Engineer: This site mixes hydrophobic helix side chains with charged ones and a glycine-rich loop. How does an antibody cover the greasy parts while satisfying the polar groups beside them?

The target, an actinomycete UPF0033 domain-containing protein: MTPAAMIPAAVCDGGALDCGGGLLIAIRRALSGIAVGEILEIRSQAPSVAIDLPAWCDLAGHPLEQVGRSESTASYFVRRGR

The starting antibody Fv, heavy and light: VH: DVQLVESGGGLVQPGGSLRLSCTVSGITFSYYLTTWVRQAPGKGLEYIGYITSLGFINYADSVKGRFTISKDTSKNTVYLQMNSLRAEDTAVYYCARNSSESSSWYLWGQGTLVTVSS VL: DIQMTQSPSTLSASVGDRVTITCQSSQNIYNNYYLSWYQQKPGKAPKLLIYWASSLQSGVPSRFSGSGSGTEFTLTISSLQPDDFATYYCAGGLRVFILTFGQGTKLEIK

Modelled complex:
């Protein structure tokens, strides 16, 4: 059983997009639309996002707070840090 | 004002090991990503791998299993441990810093030469 | 696994010439986001010139410009200066922080 889900201020459904294939642009736009300290939920079916998004979050200063997974879809809960 | 300085290059025999260092001087930021890039003599540039400030790491397939990236935050230093070296690993090794905005390498060290030969 | 192909491999030009270097990627670079250009002189580290295909890095002379989209990109030097004789690399990627370099274009004095 995963921890209780965080309540996101917005959802970004990335589908099969990789971070370099447009997903990061969409994430940055979605983050700009929420307040610092609020959560963006990112939904993704792209396996590379599990590696790339945590690294980007670290560099950009937006903590990755929680990851939820189903068979084909992952949800990433990213806090806007700045 | 921020500078990257590589060290630890030298001559090593095939099958040998060598550890490179990348030391940051000047004002450092809380969020950084350090990338190793190499350039064989007379050849172009090749991505090796990166490490983030929280320790997330990626390796190029060409070095996976032989090279290890690590860091010592107290010394502002990133390491590249190279094992099972081959002649084709001969190159100048650079460390560089990435931008979160563009994935570009905006800051580079001077490079350190590694020569793998008998 | 993106491949970056530059042309020409070597270019001879005179001071004052307008030169262009092309770079072709094997797959589409979404919205030009991860396409950059670097200059490298012998014995020196590469220097970032252009990011996002067309944005000039701070401190780079305005005679440098970048253009293109999708799979085809160009670097232009509008009026070649003596300091511009170097090797130029494009780099592109499909994943963040993992860029593939082109093989390089050596720009020589005619």
């Amino acid at each position: 059983m995963t921890p209780a889900a965080m309540i996101p201020a917005a959802v970004c459904d990335g589908g099969a997009l990789d971070c370099g294939g447009g997903l990061l642009i969409a994430i940055r736009r979605a983050l700009s639309g929420i307040a610092v300290g609020e959560i963006l939920e990112i939904r993704s079916q792209a396996p590379s996002v599990a590696i790339d998004l945590p690294a980007w979050c670290d560099l950009a200063g937006h903590p990755l707070e929680q990851v939820g997974r189903s068979e084909s879809t992952a949800s990433y809960f990213v806090r806007r840090g700045r | 004002d921020v500078q990257l300085v590589e060290s630890g290059g030298g001559l090593v025999q095939p099958g040998g090991s060598l550890r490179l260092s990348c030391t940051v001087s000047g004002i450092t930021f809380s969020y950084y990503l350090t990338t190793w890039v190499r350039q064989a003599p007379g050849k172009g540039l090749e991505y090796i791998g990166y490490i983030t400030s929280l320790g997330f790491i990626n390796y190029a397939d060409s070095v996976k299993g032989r090279f290890t990236i690590s860091k010592d935050t107290s010394k502002n230093t990133v390491y590249l441990q190279m094992n099972s070296l081959r002649a084709e690993d001969t190159a100048v090794y650079y460390c560089a810093r990435n931008s979160s905005e563009s994935s570009s390498w905006y800051l580079w060290g001077q490079g350190t030469l590694v020569t793998v030969s008998s | 696994d993106i491949q970056m192909t530059q042309s020409p491999s070597t270019l001879s030009a005179s001071v004052g010439d307008r030169v262009t270097i092309t770079c072709q990627s094997s797959q589409n670079i979404y919205n030009n986001y991860y396409l950059s250009w670097y200059q490298q002189k012998p014995g020196k580290a590469p220097k970032l010139l252009i990011y996002w295909a067309s944005s000039l890095q701070s401190g780079v002379p305005s005679r440098f410009s970048g253009s293109g989209s999708g799979t085809e990109f160009t670097l232009t030097i509008s009026s070649l200066q003596p300091d511009d004789f170097a090797t130029y690399y494009c780099a592109g990627g499909l994943r963040v922080f993992i860029l593939t370099f082109g093989q390089g274009t050596k720009l020589e004095i005619k």

Analyst: All structures and binding changes here are computer predictions, not measurements. Numbering runs sequentially along each chain. Initially, the heavy chain covers the target helix carrying A55, D58 and L59, while the light chain reaches target D52, I25 and the loop around G20.

Engineer: The first trial is heavy T52→S. Up, down or flat?

Analyst: Flat, by prediction. In CDR-H2, serine keeps threonine's hydrogen bond and packing with target D58 but stops touching target A55. The missing methyl seems to matter little. The starting design remains the current lead.

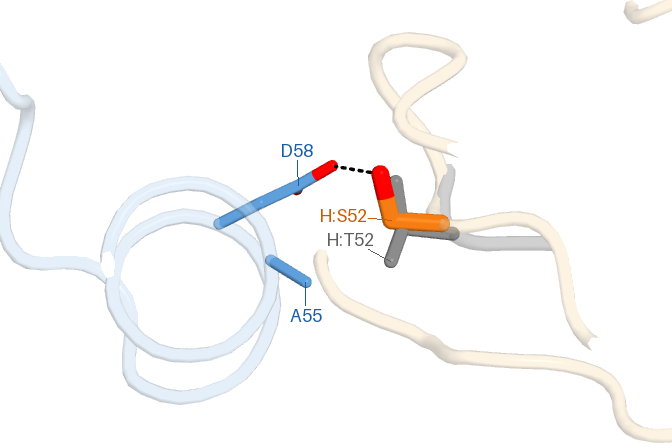
Heavy T52→S beside target A55 and D58, with the old side chain gray, the new one orange and target residues blue. Here and below, any dashes link polar atoms that lie close in one sampled model; only those that persist from model to model count as bonds in the text.

Engineer: Could light V96→I cost some grip?

Analyst: No, the predicted grip tightens. This CDR-L3 valine lies against target C19, L24 and D52. Isoleucine keeps those and reaches target W56, so its extra carbon probably fills hydrophobic space. Light N31 loses packing on target I25, and light R95 on target D52, yet this becomes the current lead.

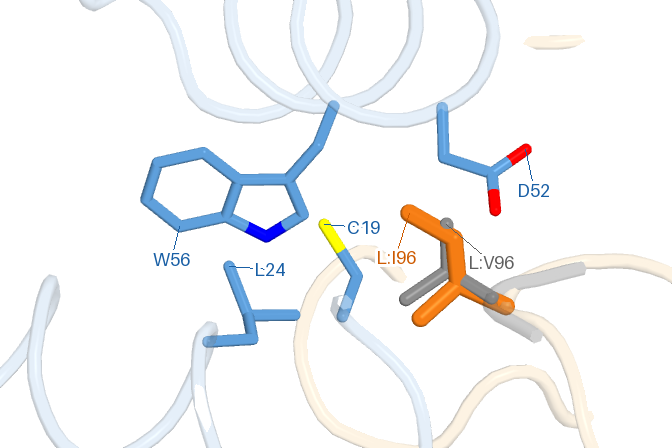
Light V96→I with target C19, L24, D52 and W56.

Engineer: Does light Y34→D bind more tightly or more loosely than the current lead?

Analyst: Far more loosely in the prediction, so tyrosine stays. Its CDR-L1 ring rests on target G20, whereas the aspartate variant has no reliable placement. A short, charged side chain is probably a poor cover for exposed glycine backbone.

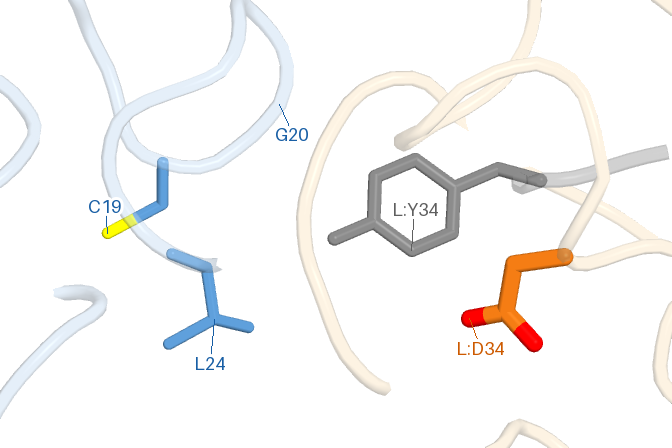
Light Y34→D near target C19, G20 and L24.

Engineer: True or false: heavy Y31→R/light L94→Y boosts affinity.

Analyst: False; predicted affinity stays level. In CDR-H1, heavy Y31 contacts target D58, L59, G61 and R82. Arginine gives up R82 but forms a salt bridge and a backbone hydrogen bond with D58. Light 94 only grazes the target's glycine loop either way. The separate effects are unknown, and neither substitution is kept.

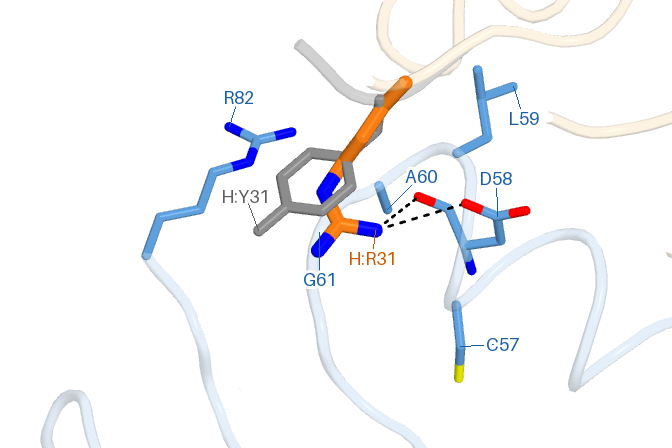
Heavy Y31→R with target D58, L59, G61 and R82.

Engineer: Which way does heavy L54→F/heavy N58→F move binding?

Analyst: Sharply down, as modelled, and both are dropped. Heavy L54 packs against target D58 and hydrogen-bonds to it through the backbone, while heavy N58 just brushes target I51. The variant yields no trustworthy structure. The rings may crowd CDR-H2, but neither can be blamed individually.

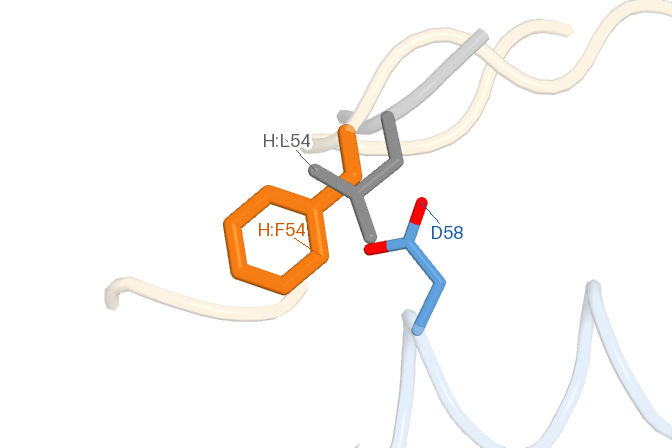
Heavy L54→F beside target D58.

Engineer: Might heavy S53→Y weaken the hold?

Analyst: Yes, the computed hold loosens, so serine stays. It hydrogen-bonds to target D58 through both backbone and side chain. Tyrosine keeps only the backbone bond, presumably because its hydroxyl sits too far out. Heavy F56 also loses contact with target A55.

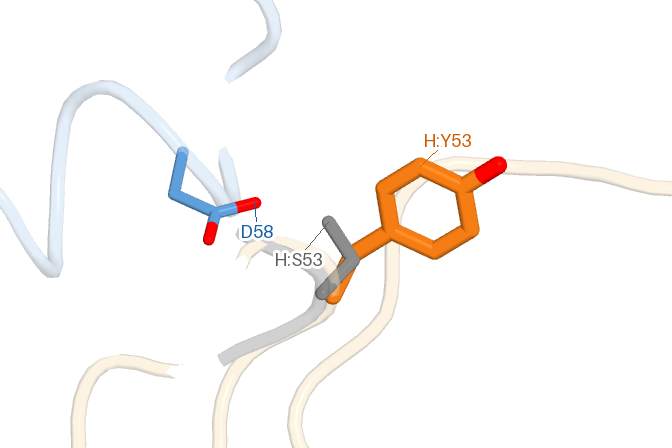
Heavy S53→Y beside target D58.

Engineer: Is heavy L54→Y/heavy S100→W tighter or looser?

Analyst: Much looser, by prediction, and neither is retained. Besides replacing the leucine against target D58, this enlarges a CDR-H3 serine that nestles against target L59 and A60 and makes backbone hydrogen bonds with target R28 and W56. Crowding is plausible at either position, but there is no dependable structure to show it.

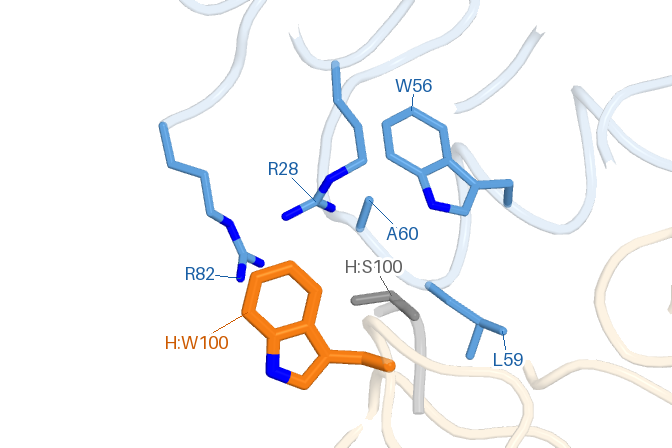
Heavy S100→W among target R28, W56, L59, A60 and R82.

Engineer: True or false: light Y33→N raises affinity.

Analyst: False; predicted affinity falls steeply, and the current lead stands. This CDR-L1 tyrosine lies on target I25. With asparagine, the complex cannot be placed with confidence. A small amide probably cannot replace a ring against that hydrocarbon side chain.

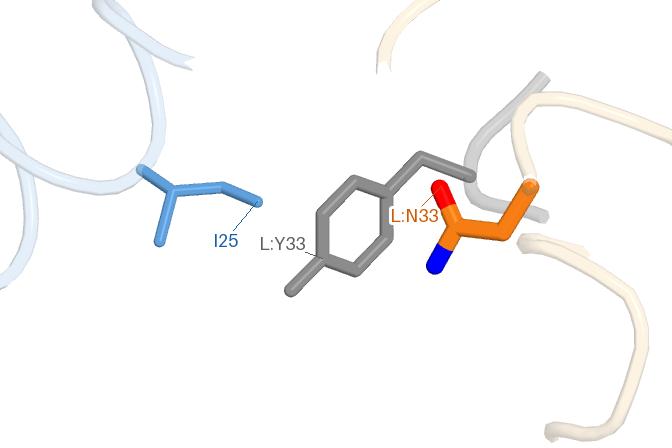
Light Y33→N beside target I25.

Engineer: Heavy F56→H: up, down or flat?

Analyst: Flat, as computed. Phenylalanine in CDR-H2 covers target P54, A55 and D58, and histidine still covers P54 and A55. The position seems to tolerate more polarity, but phenylalanine stays in the current lead.

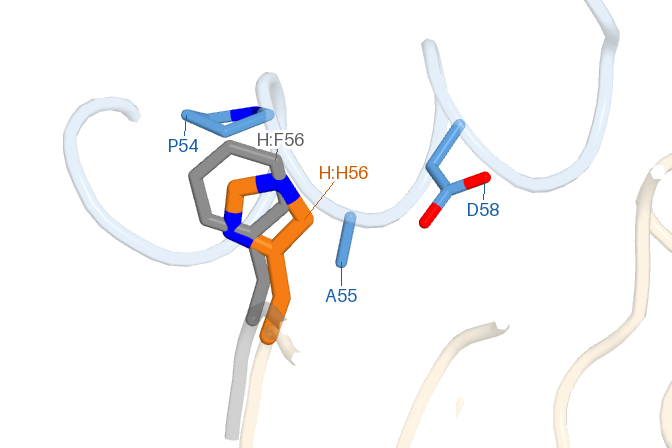
Heavy F56→H with target P54, A55 and D58.

Engineer: Could heavy L54→Y alone cost grip?

Analyst: Yes, the predicted grip loosens greatly, so leucine stays. Tyrosine preserves the packing and backbone hydrogen bond with target D58, and light R95 even regains packing on target D52, so the contacts do not explain the loss. This substitution could account for the earlier drop with heavy S100→W, leaving that tryptophan's own effect unknown.

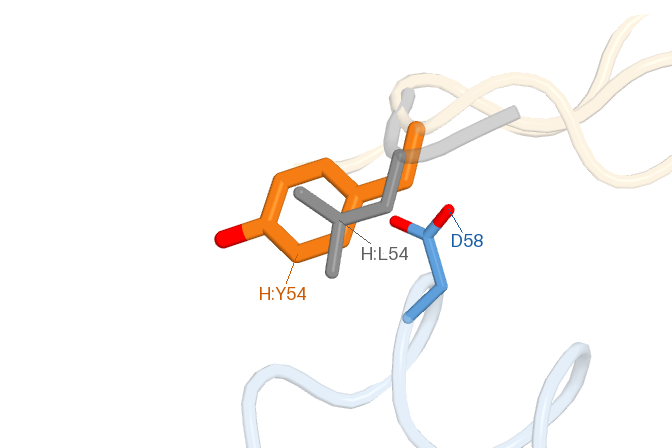
Heavy L54→Y beside target D58.

Engineer: Does heavy S53→M bind more tightly or more loosely?

Analyst: Far more loosely in the model, and it is discarded. Like tyrosine, methionine keeps the backbone hydrogen bond to target D58 and loses the side-chain one. Both results suggest that a small donor suits this spot beside the carboxylate.

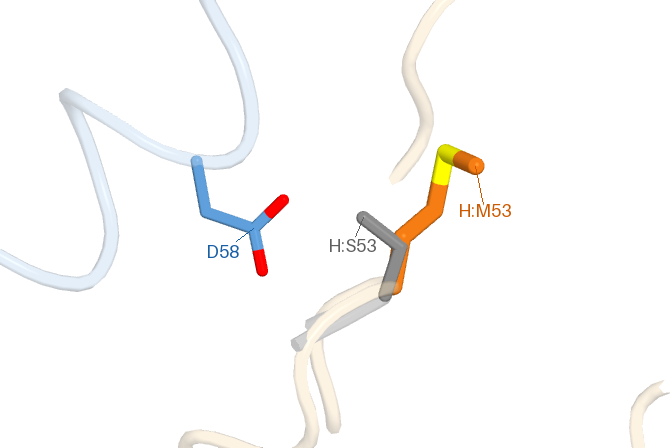
Heavy S53→M beside target D58.

Engineer: True or false: heavy Y31→A/heavy S103→L improves affinity.

Analyst: True, predicted affinity rises, and both enter the current lead. Alanine retains only target L59 from the tyrosine's contacts. In CDR-H3, leucine reaches target L24, where serine had no lasting contact. Light Y30 also gains packing on target I25, and light Y34 hydrogen-bonds to target C19's backbone. Added hydrophobic contact may help, but neither substitution can take the credit alone.

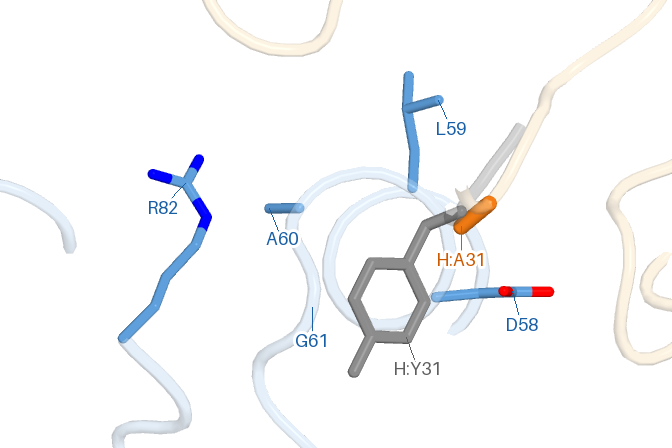
Heavy Y31→A with target D58, L59, A60, G61 and R82.

Engineer: On this new lead, does light Y33→N move binding up, down or nowhere?

Analyst: Far down, by prediction, so it is not adopted. The tyrosine still rests on target I25, and the asparagine variant again lacks a credible placement. The heavy-chain substitutions apparently do not make up for the ring.

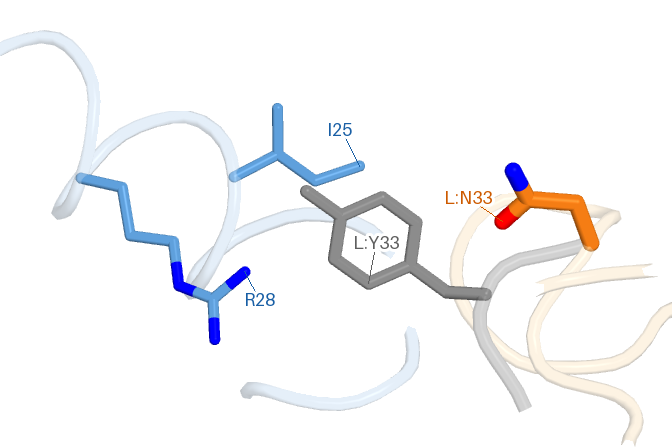
Light Y33→N near target I25 and R28, with the variant laid onto the earlier design's pose.

Engineer: Could light Y33→D loosen the grip?

Analyst: Yes, the modelled grip loosens, and tyrosine stays. The antibody adopts a different pose, in which aspartate forms a salt bridge with target R69 instead of packing on target I25. That bridge belongs to another arrangement and adds nothing to the original interface.

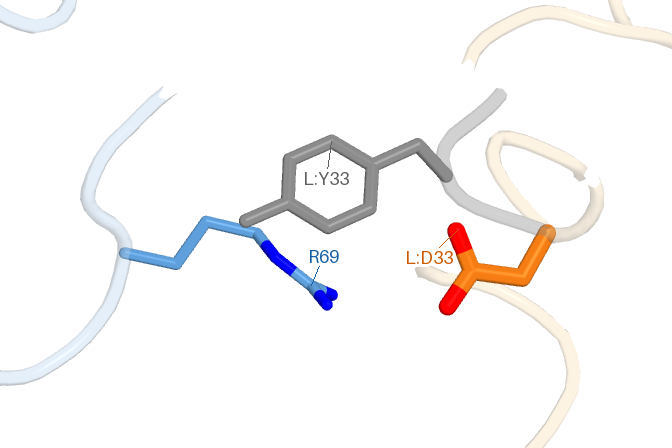
Light Y33→D with target R69, with the old binder laid onto the new pose.

Engineer: Is heavy Y50→E tighter or looser than the current lead?

Analyst: Much looser, as predicted, so it is set aside. This CDR-H2 tyrosine covers target A55, and no reliable structure emerges with glutamate. Putting a negative charge against a methyl group, near acidic target D52, is probably costly.

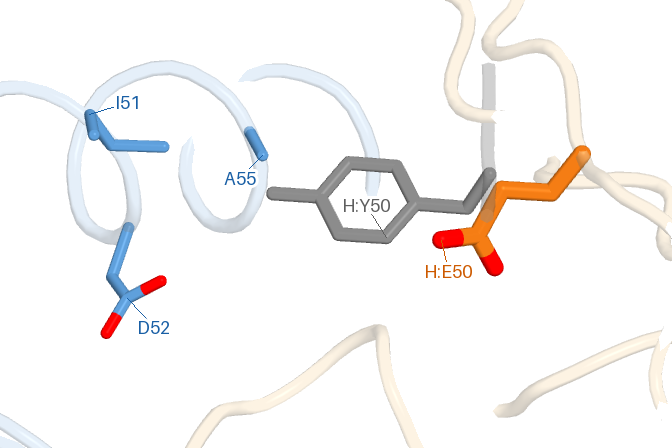
Heavy Y50→E near target I51, D52 and A55.

Engineer: True or false: heavy L33→W strengthens binding.

Analyst: False; computed affinity drops sharply, and leucine stays. In CDR-H1 it meets target L59. Tryptophan touches target A55 as well, but heavy A31 loses L59 and heavy F56 loses A55. The large ring seems to gain contact by displacing its neighbours.

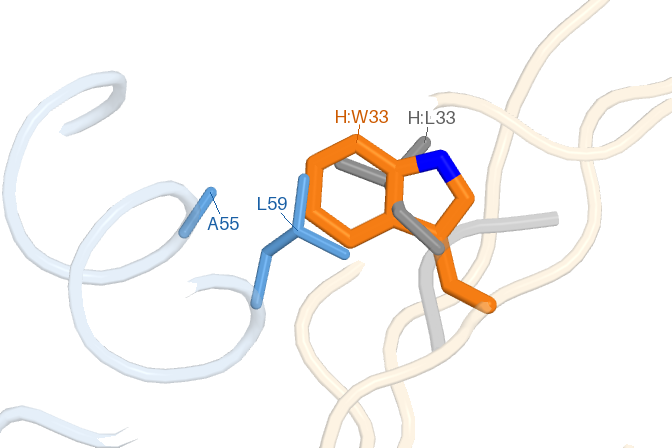
Heavy L33→W with target A55 and L59.

Engineer: Up, down or flat for heavy F56→R?

Analyst: Up, by prediction, making this the current lead. Arginine keeps the packing on target P54, gives up target A55 and forms a salt bridge with target D58. Light R95 regains packing on target D52, while heavy A31 leaves target L59 and heavy S53 and L54 lose their backbone bonds to D58. Since histidine was level here, the gain plausibly comes from a full positive charge within reach of the carboxylate.

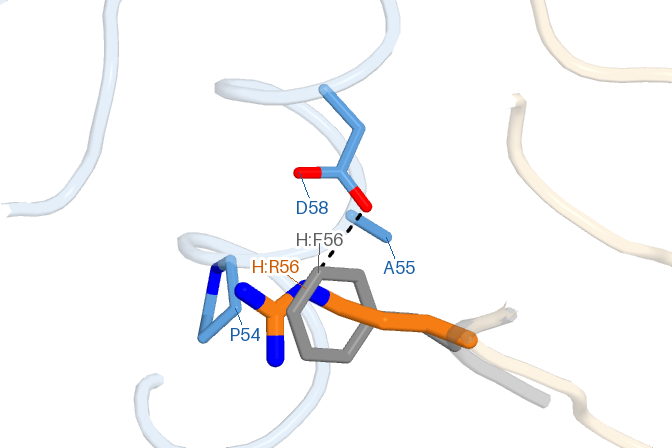
Heavy F56→R with target P54, A55 and D58.

Engineer: With that arginine in place, could light Y33→N cost grip?

Analyst: Yes, the predicted grip loosens, so tyrosine is retained. Asparagine holds no lasting contact where the ring met target I25. Light Y30 shifts from target G21 toward C19 and G20, heavy E101 loses its backbone bond to target R28, and light R95 loses packing on target D52. The ring may help position the wider interface.

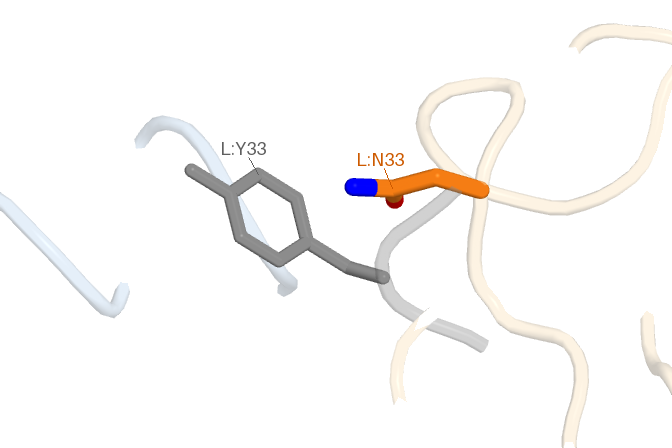
Light Y33→N, with the old binder laid onto the new pose and no target residue close enough to draw.

Engineer: Which design comes out best overall?

Analyst: The one carrying light V96→I and heavy Y31→A/S103→L/F56→R. It is predicted to bind far better than the start, with a confidently modelled interface.

Its sequence: VH: DVQLVESGGGLVQPGGSLRLSCTVSGITFSAYLTTWVRQAPGKGLEYIGYITSLGRINYADSVKGRFTISKDTSKNTVYLQMNSLRAEDTAVYYCARNSSESLSWYLWGQGTLVTVSS VL: DIQMTQSPSTLSASVGDRVTITCQSSQNIYNNYYLSWYQQKPGKAPKLLIYWASSLQSGVPSRFSGSGSGTEFTLTISSLQPDDFATYYCAGGLRIFILTFGQGTKLEIK

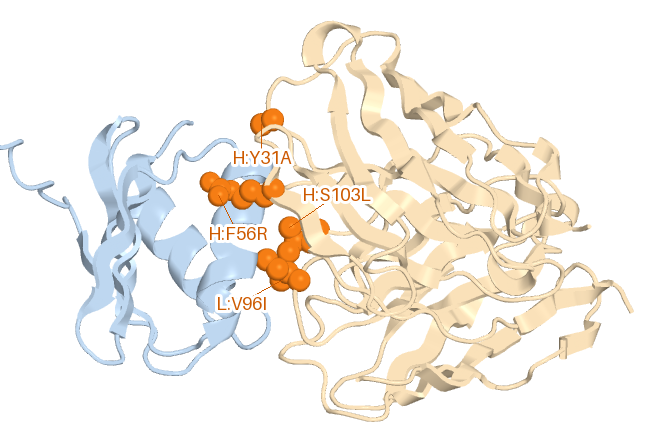
The whole final complex, with the target pale blue, the binder pale orange and side chains that differ from the start as orange spheres.

Engineer: So what does this target want from a binder?

Analyst: The predictions favor hydrophobic cover with well-placed polar partners. Light I96 fits against target C19 and L24, and light F97 against target A55, W56 and L59. Tyrosines suit light 33 over target I25, light 34 over target G20 and heavy 50 over target A55. Leucine suits heavy 33 and 54.

Target D58 favors arginine at heavy 56 and a small hydroxyl side chain at heavy 52, while light R95 pairs with target D52. Serine is also preferred at heavy 53. Heavy A31 and L103 are supported only as a pair, and neither they nor heavy S53 hold a steady contact in the final model.

The predictions argue against replacing those tyrosines with short polar or acidic residues, enlarging heavy 53, or putting bulky rings at heavy 33 and 54.